# Fitting a nanobody to a Pseudomonas antitoxin

A surface that mixes oily side chains with charged ones poses a chemical problem: a binder has to cover the first kind without stranding the second away from water. The site considered here, on an antitoxin Xre-like helix-turn-helix domain-containing protein from Pseudomonas, was such a surface, mostly helical and bordered by acids and arginines.

Target sequence: MSQAPPARTPSTKDAGAVALRTAVTIMERWKATPKEIENTLRISRSTYSRVKEQGRTVSLDDDQLARISLILNVHGALRTVFDNPENVYGFPRMANDNDFFEGRTPLEIMATGSFINLYETFRRIDALRGAQW

Starting nanobody (VHH): QVQLVESGGGLVQAGGSLRLSCAASGSISSLIFMGWYRQAPGKERELVAAIYRRRDEIYYADSVKGRFTISRDNAKNTVYLQMNSLKPEDTAVYYCAAFAGSDLPTYWGQGTQVTVSS

Backbone model:
Amino acid sequence: MSQAPPARTPSTKDAGAVALRTAVTIMERWKATPKEIENTLRISRSTYSRVKEQGRTVSLDDDQLARISLILNVHGALRTVFDNPENVYGFPRMANDNDFFEGRTPLEIMATGSFINLYETFRRIDALRGAQW
Amino acid sequence: QVQLVESGGGLVQAGGSLRLSCAASGSISSLIFMGWYRQAPGKERELVAAIYRRRDEIYYADSVKGRFTISRDNAKNTVYLQMNSLKPEDTAVYYCAAFAGSDLPTYWGQGTQVTVSS
């Protein structure tokens, strides 16, 4: 109670289902396809369908919880950098020429299903909030 | 808290090899991946190679693919970067990095210099 919790990481089935639905909603606003969402979060088609139903719980492993957390933090970073919703939700679809993206979009890279690609995408986006080291 | 200690850097002629090590200590049970970044003078720090603990996922930058090999000894919480066929453009400070996931911190080592002479 006396300390602020860390960046939200789901720790129970109810919290996990809420966090997953939030991440899915964000990605849908990025205009990600169902396949891209499934690959990025490593969830099945059936899990994707179930997350839309209120009151449903889902069972998520540590990898899936970490992927969800990264999506929430990508969105949080974008909201810090941009004050226009079109840019906040549009940036993941914009081709990016930096050394990591090499002309691909952040969404394309995240949707490869690689955890490391997802993490590095977050780092690059989070770095937009400040100067490079 | 996690501490990372790099070793194995040095001076080597082009075409030579070096092996970097990074030992992790502290609160290491939550680490998700470990890897290597490098930073050449006047350049941004770039990801070189990384290994994901749970699924044997390995990443290599295109510039090192086929020449560098990352491996991990989970019992020792140590990652290795075997660097073969070294080129002058591989000259950089190499930093070990680890990601724990909870508050999205990246832990960084102090860095180890790799210098490849032509």
């Amino acid at each position: 109670m006396s300390q602020a919790p860390p960046a939200r990481t789901p720790s129970t089935k109810d919290a996990g289902a809420v966090a997953l639905r939030t991440a899915v909603t964000i990605m849908e606003r990025w205009k990600a396809t169902p396949k891209e969402i499934e690959n990025t979060l490593r969830i099945s088609r059936s899990t994707y369908s179930r997350v839309k139903e209120q009151g449903r719980t889902v069972s998520l492993d540590d990898d899936q919880l970490a992927r969800i957390s990264l999506i929430l933090n990508v969105h949080g970073a974008l909201r810090t950098v941009f004050d226009n919703p079109e840019n906040v939700y549009g940036f993941p679809r914009m081709a990016n020429d930096n050394d990591f993206f090499e002309g691909r979009t952040p969404l394309e890279i995240m949707a490869t299903g690689s955890f490391i690609n997802l993490y590095e995408t977050f780092r690059r986006i989070d770095a937009l909030r400040g100067a490079q080291w | 808290q996690v501490q990372l200690v790099e070793s194995g850097g040095g001076l080597v002629q082009a075409g030579g090899s070096l092996r970097l090590s990074c030992a992790a200590s502290g609160s290491i049970s939550s680490l998700i991946f470990m890897g290597w970044y490098r930073q050449a003078p006047g350049k941004e720090r770039e990801l070189v190679a990384a290994i994901y603990r749970r699924r044997d996922e390995i990443y290599y930058a295109d510039s090192v693919k086929g020449r560098f090999t990352i491996s991990r000894d989970n019992a020792k919480n140590t990652v290795y970067l075997q660097m073969n066929s070294l080129k002058p453009e591989d000259t950089a400070v190499y930093y070990c990095a680890a990601f724990a996931g909870s508050d999205l911190p990246t832990y960084w080592g102090q860095g180890t210099q790799v210098t490849v002479s032509s």

All structures and outcomes here came from computation, so they are plausible predictions that no experiment has checked. Numbering runs sequentially along each chain and follows no antibody scheme. Every mutation was made in the binder, and each trial was built on, and compared with, the best design so far.

## CDR3 and the aromatic patch

The first trial, F99P, ranked worse. In the starting design, binder F99 lay against target L70, F115 and Y119, a hydrophobic patch well suited to an aromatic ring. With proline, the binder could not be placed confidently. Proline has little reach and restricts the backbone, and either property may have mattered.

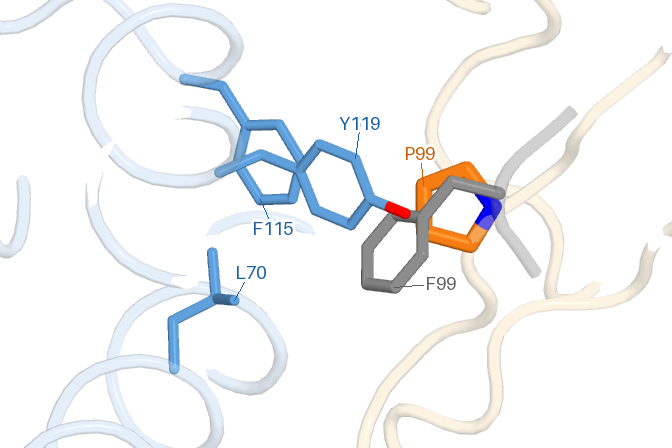
Binder mutation F99P beside target L70, F115 and Y119, with the old side chain in gray, the new one in orange and target residues in blue. In every panel, a dashed line is a polar contact in that particular model; only those that persist from model to model count as bonds in the text.

Next, S102G with T106V ranked far worse. Binder S102 had no persistent partner, whereas T106 hydrogen-bonded to target Y119. Valine resembles threonine in shape but lacks its hydroxyl, and glycine can loosen a loop. No reliable complex emerged, and the two effects could not be separated.

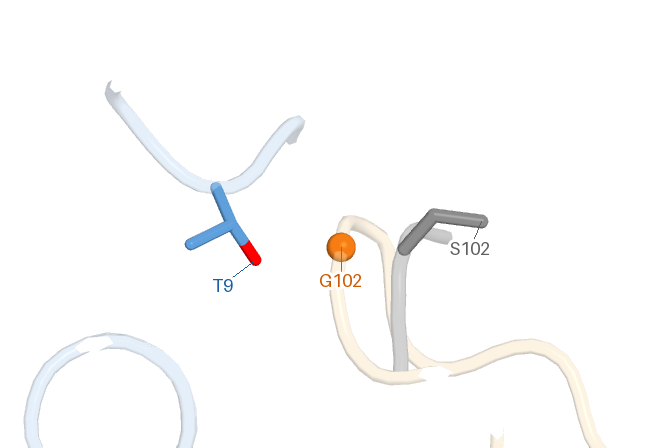
Binder mutation S102G, shown with target T9.

## CDR2 and CDR3 around the helices

Y59V was predicted to diminish binding greatly. Binder Y59, at the end of CDR2, had rested on target I116. The mutant's placement was uncertain, but valine may simply have been too short to cover that isoleucine.

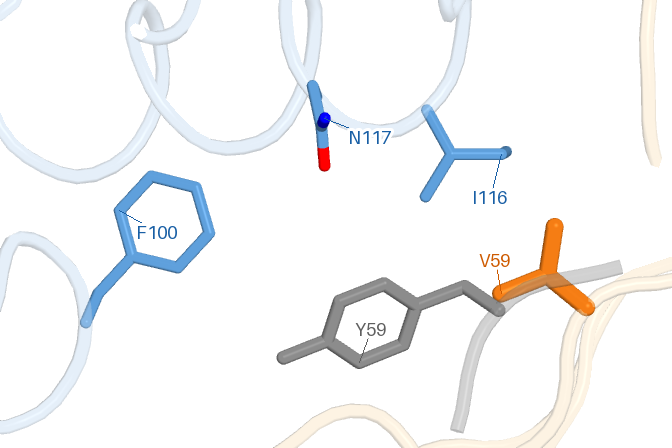
Binder mutation Y59V near target F100, I116 and N117.

The CDR3 pair S102T and L104I ranked worse, also without a dependable pose. Binder L104 had reached target L70, N73 and F122, while S102 made no lasting contact. Both replacements branch close to the backbone, which could have altered the loop's shape or its fit.

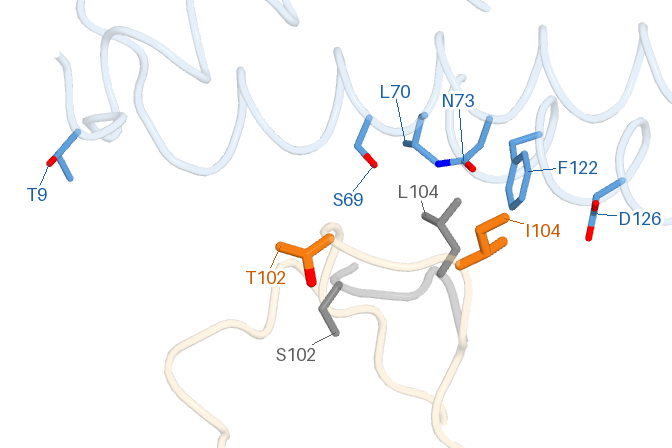
Binder mutations L104I and S102T with target T9, S69, L70, N73, F122 and D126.

Combining E57D with S102K was predicted to diminish binding. Binder E57 had hydrogen-bonded to target S114 and to the backbone of F115 and I116. That backbone begins a helix, where exposed amide groups welcome a carboxylate. Aspartate might have fallen short of them, although the added lysine and an unresolved pose left the cause open.

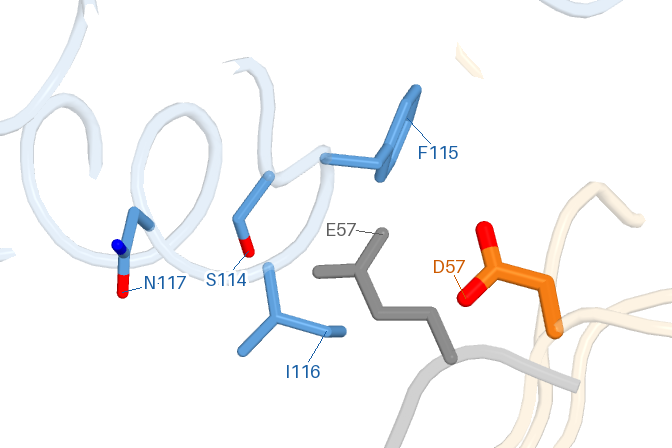
Binder mutation E57D beside target S114, F115, I116 and N117.

Y59H ranked worse as well, and gave no trustworthy arrangement of the chains. Histidine kept a ring where tyrosine had met target I116, but a smaller, more polar one. Together with the valine result, this suggested a need for both reach and nonpolar surface. The starting design remained the best so far.

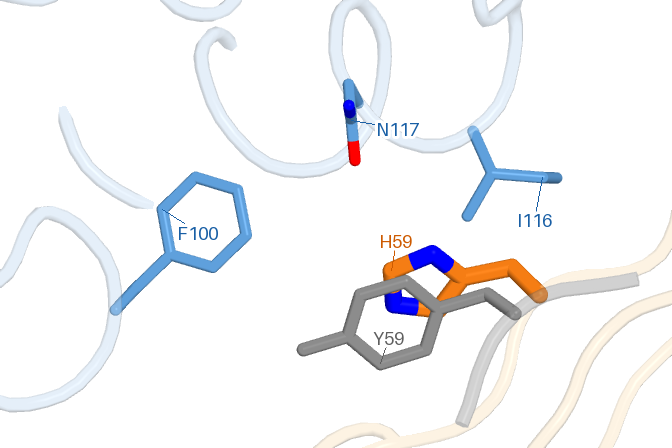
Binder mutation Y59H near target F100, I116 and N117.

## CDR1, CDR2 and the acidic rim

In CDR1, I32H ranked better and was carried forward. The isoleucine had touched only target F115, while histidine also met A66. A flat, partly polar ring plausibly suited this boundary between hydrophobic surface and the target's acidic D62 and D63. The gain came despite binder E46 now lying near the like charge of target D99.

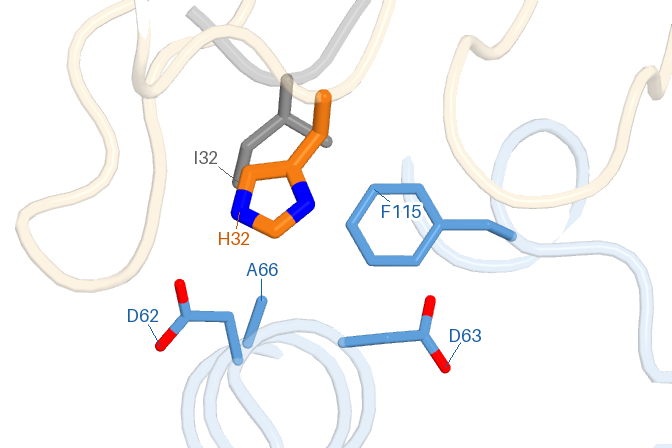
Binder mutation I32H among target D62, D63, A66 and F115.

R53F was predicted to boost binding greatly, and it joined the best design so far. Neither side chain at this CDR2 position held a steady contact with the target, so direct contacts did not explain the gain. Neighboring binder residues Y52 and R55 did pick up packing against target D63, hinting at an indirect effect on how the loop sat.

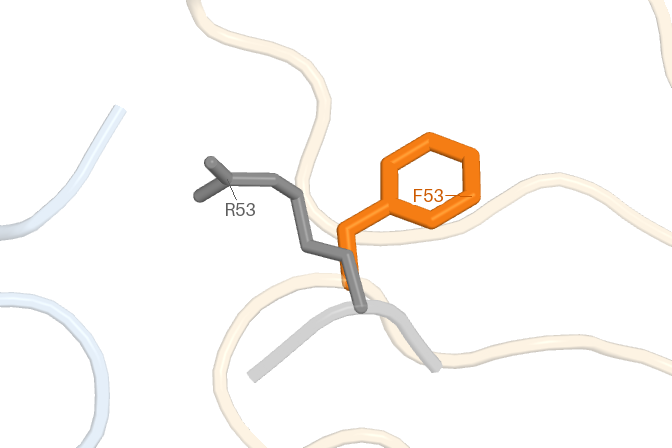
Binder mutation R53F, with no target residue near enough to draw.

Next door, Y52P ranked worse. Binder Y52 had hydrogen-bonded to target D63 and lain against D63, F115 and I116, serving both polar and oily surface. Proline kept only I116. Binder R55 also lost D63, and E57 lost its hydrogen bond to target S114. New contacts from binder D56 and F33 evidently did not compensate.

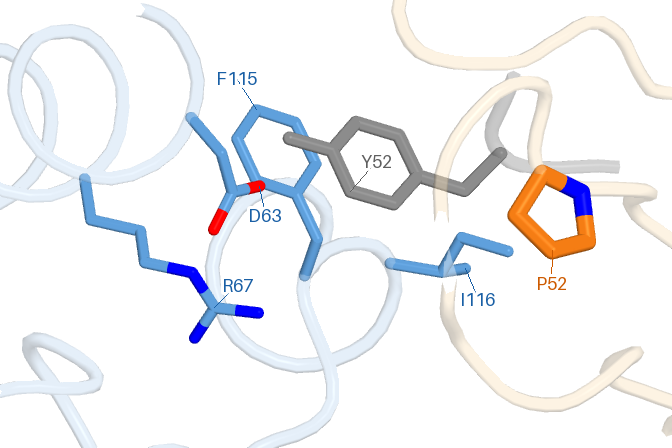
Binder mutation Y52P with target D63, R67, F115 and I116.

## The hydrophobic center and its edges

Y59M together with F99M ranked about the same and was not adopted. Binder M59 retained target I116 but gave up F100, which the tyrosine had by then reached. Binder M99 covered target F115 and Y119, as phenylalanine had. Nearby, binder L104 traded target N73 for A66 and S69, and F33 lost target F115. Long, flexible, nonpolar side chains apparently could stand in for the rings.

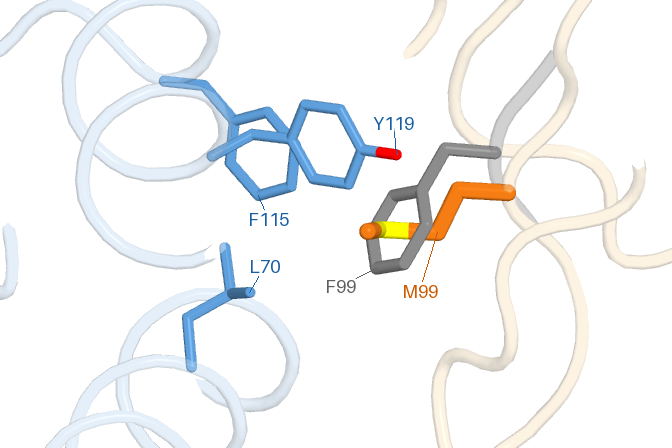
Binder mutation F99M against target L70, F115 and Y119.

The trial pairing H32N with L104I was predicted to diminish binding. In this comparison binder H32 only grazed target D62, A66 and F115, and asparagine merely brushed A66. Isoleucine lost the hold that binder L104 had on target N73 and F122. Both positions gave up contact, so neither could be blamed alone.

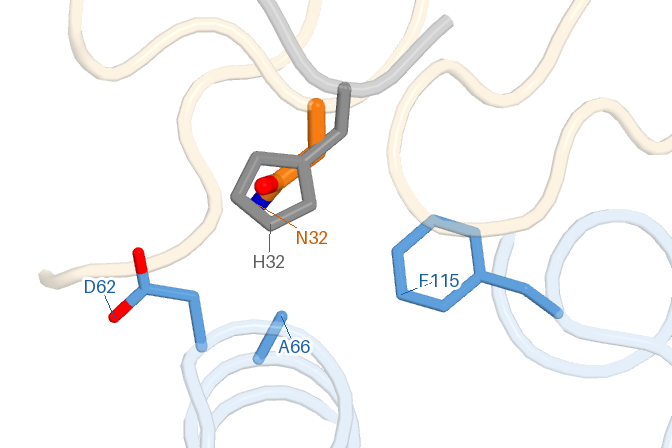
Binder mutation H32N near target D62, A66 and F115.

G101A with L104M ranked better, and both were kept. Alanine's methyl group turned a glancing contact with target A66 into proper packing. Methionine preserved target N73 and F122 and added L70, while binder E57 gained packing on target F115. The pair probably filled the space along the helix more completely, though their separate shares were unknown.

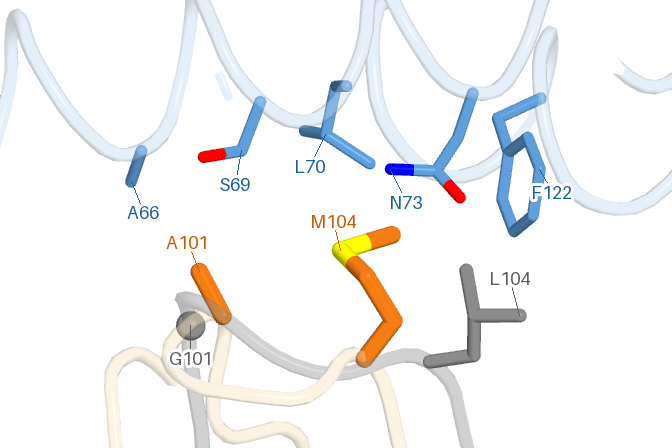
Binder mutations L104M and G101A with target A66, S69, L70, N73 and F122.

## The loop flanks and charged border

D56P and P105Y, in CDR2 and CDR3 respectively, were together predicted to boost binding and entered the best design so far. Neither position touched the target consistently before or after, and binder Y52 even lost its packing on target I116. The contacts offered no explanation; a change in the loops' preferred shapes was one possibility.

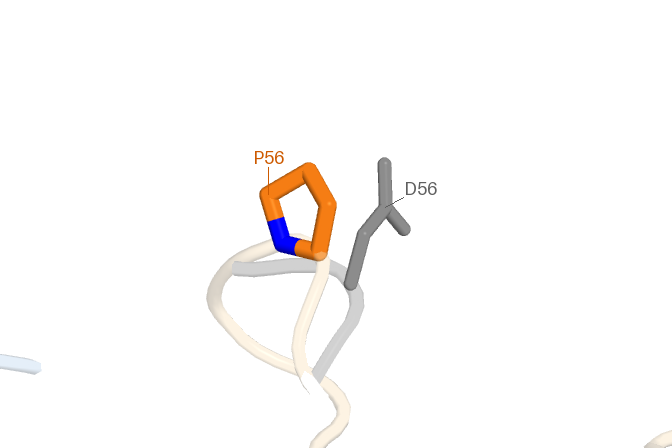
Binder mutation D56P, with no target residue within drawing range.

The charge reversal R55E ranked worse. Binder R55 had sat near the positive target residues R42 and R67, yet packed against R42 and D63. Glutamate formed a salt bridge with R42, but lost that packing and brought its negative charge close to D63. On a border carrying both charges, relieving one repulsion seemed to have created another.

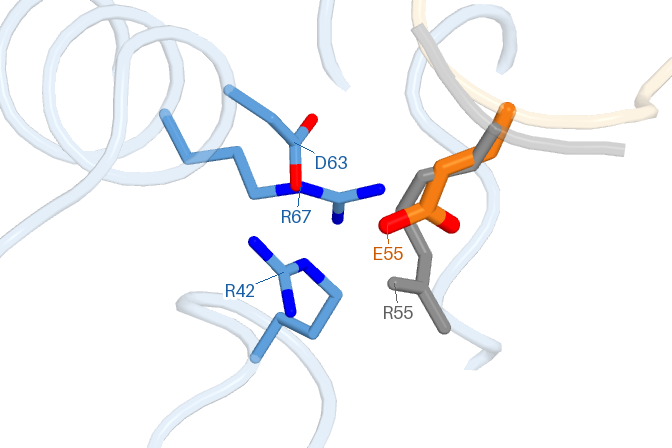
Binder mutation R55E among target R42, D63 and R67.

## The helical face under CDR1 and CDR3

H32W left the ranking essentially unchanged, so histidine stayed. Tryptophan kept target A66 and F115 and extended to target D62 and D63, but binder A101 lost its packing on A66. The larger ring may have gained surface at its neighbor's expense.

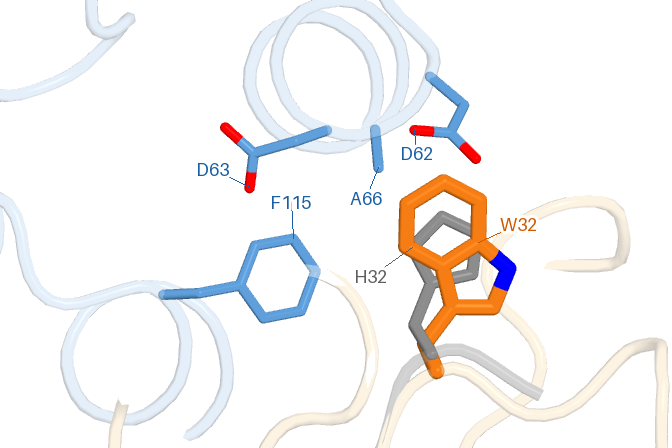
Binder mutation H32W with target D62, D63, A66 and F115.

F99V with M104H was predicted to diminish binding. Valine at binder position 99 retained target Y119 but lost L70 and F115. Histidine at 104 hydrogen-bonded to target S69 and still met L70 and F122, but lost N73. Among other shifts, the salt bridge from binder R54 to target D62 disappeared, as did packing by binder A101 and F33 on target A66 and I116, respectively. The new hydrogen bond probably could not offset these losses.

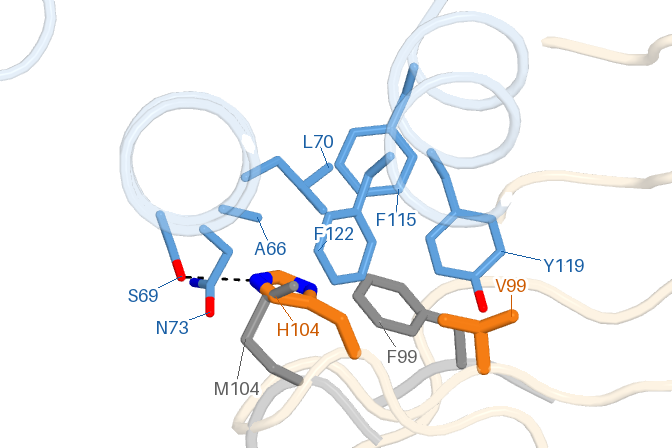
Binder mutations M104H and F99V with target A66, S69, L70, N73, F115, Y119 and F122.

## What this target wants from a binder

The best design overall carried I32H, R53F, D56P, G101A, L104M and P105Y. It ranked far better than the start, and its interface was predicted with confidence.

Final sequence: QVQLVESGGGLVQAGGSLRLSCAASGSISSLHFMGWYRQAPGKERELVAAIYFRRPEIYYADSVKGRFTISRDNAKNTVYLQMNSLKPEDTAVYYCAAFAASDMYTYWGQGTQVTVSS

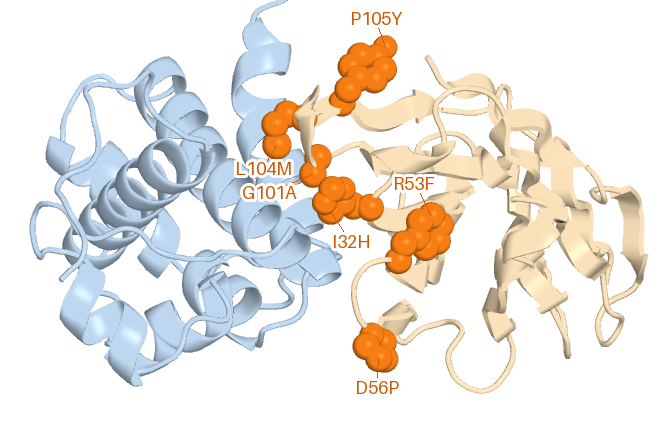
The final complex, with the target in pale blue, the binder in pale orange and side chains that differ from the start as orange spheres.

The predictions favored broad nonpolar coverage of target L70, F115, I116, Y119 and F122. At binder positions 59 and 99, that meant aromatic rings, with methionines tolerated as a pair. Along the neighboring helix they favored A101 combined with M104, and at position 32 a ring, either histidine or tryptophan. Binder F53, and P56 with Y105, helped without steady contact.

Around this center, the preferred design kept polar partners: binder Y52 for target D63, R54 for target D62, E57 for target S114 and the adjoining backbone, and T106 for target Y119. Binder F33 on the aromatic patch and framework contacts from Y37, L47 and E44 to target E120, R123 and R124 also featured, but were never mutated.

The predictions argued against proline at binder positions 52 or 99, valine or histidine at 59, and glutamate at 55. More tentatively, because these came in pairs, they disfavored shortening E57, removing the hydroxyl of T106, and placing asparagine at 32, valine at 99, or isoleucine or histidine at 104.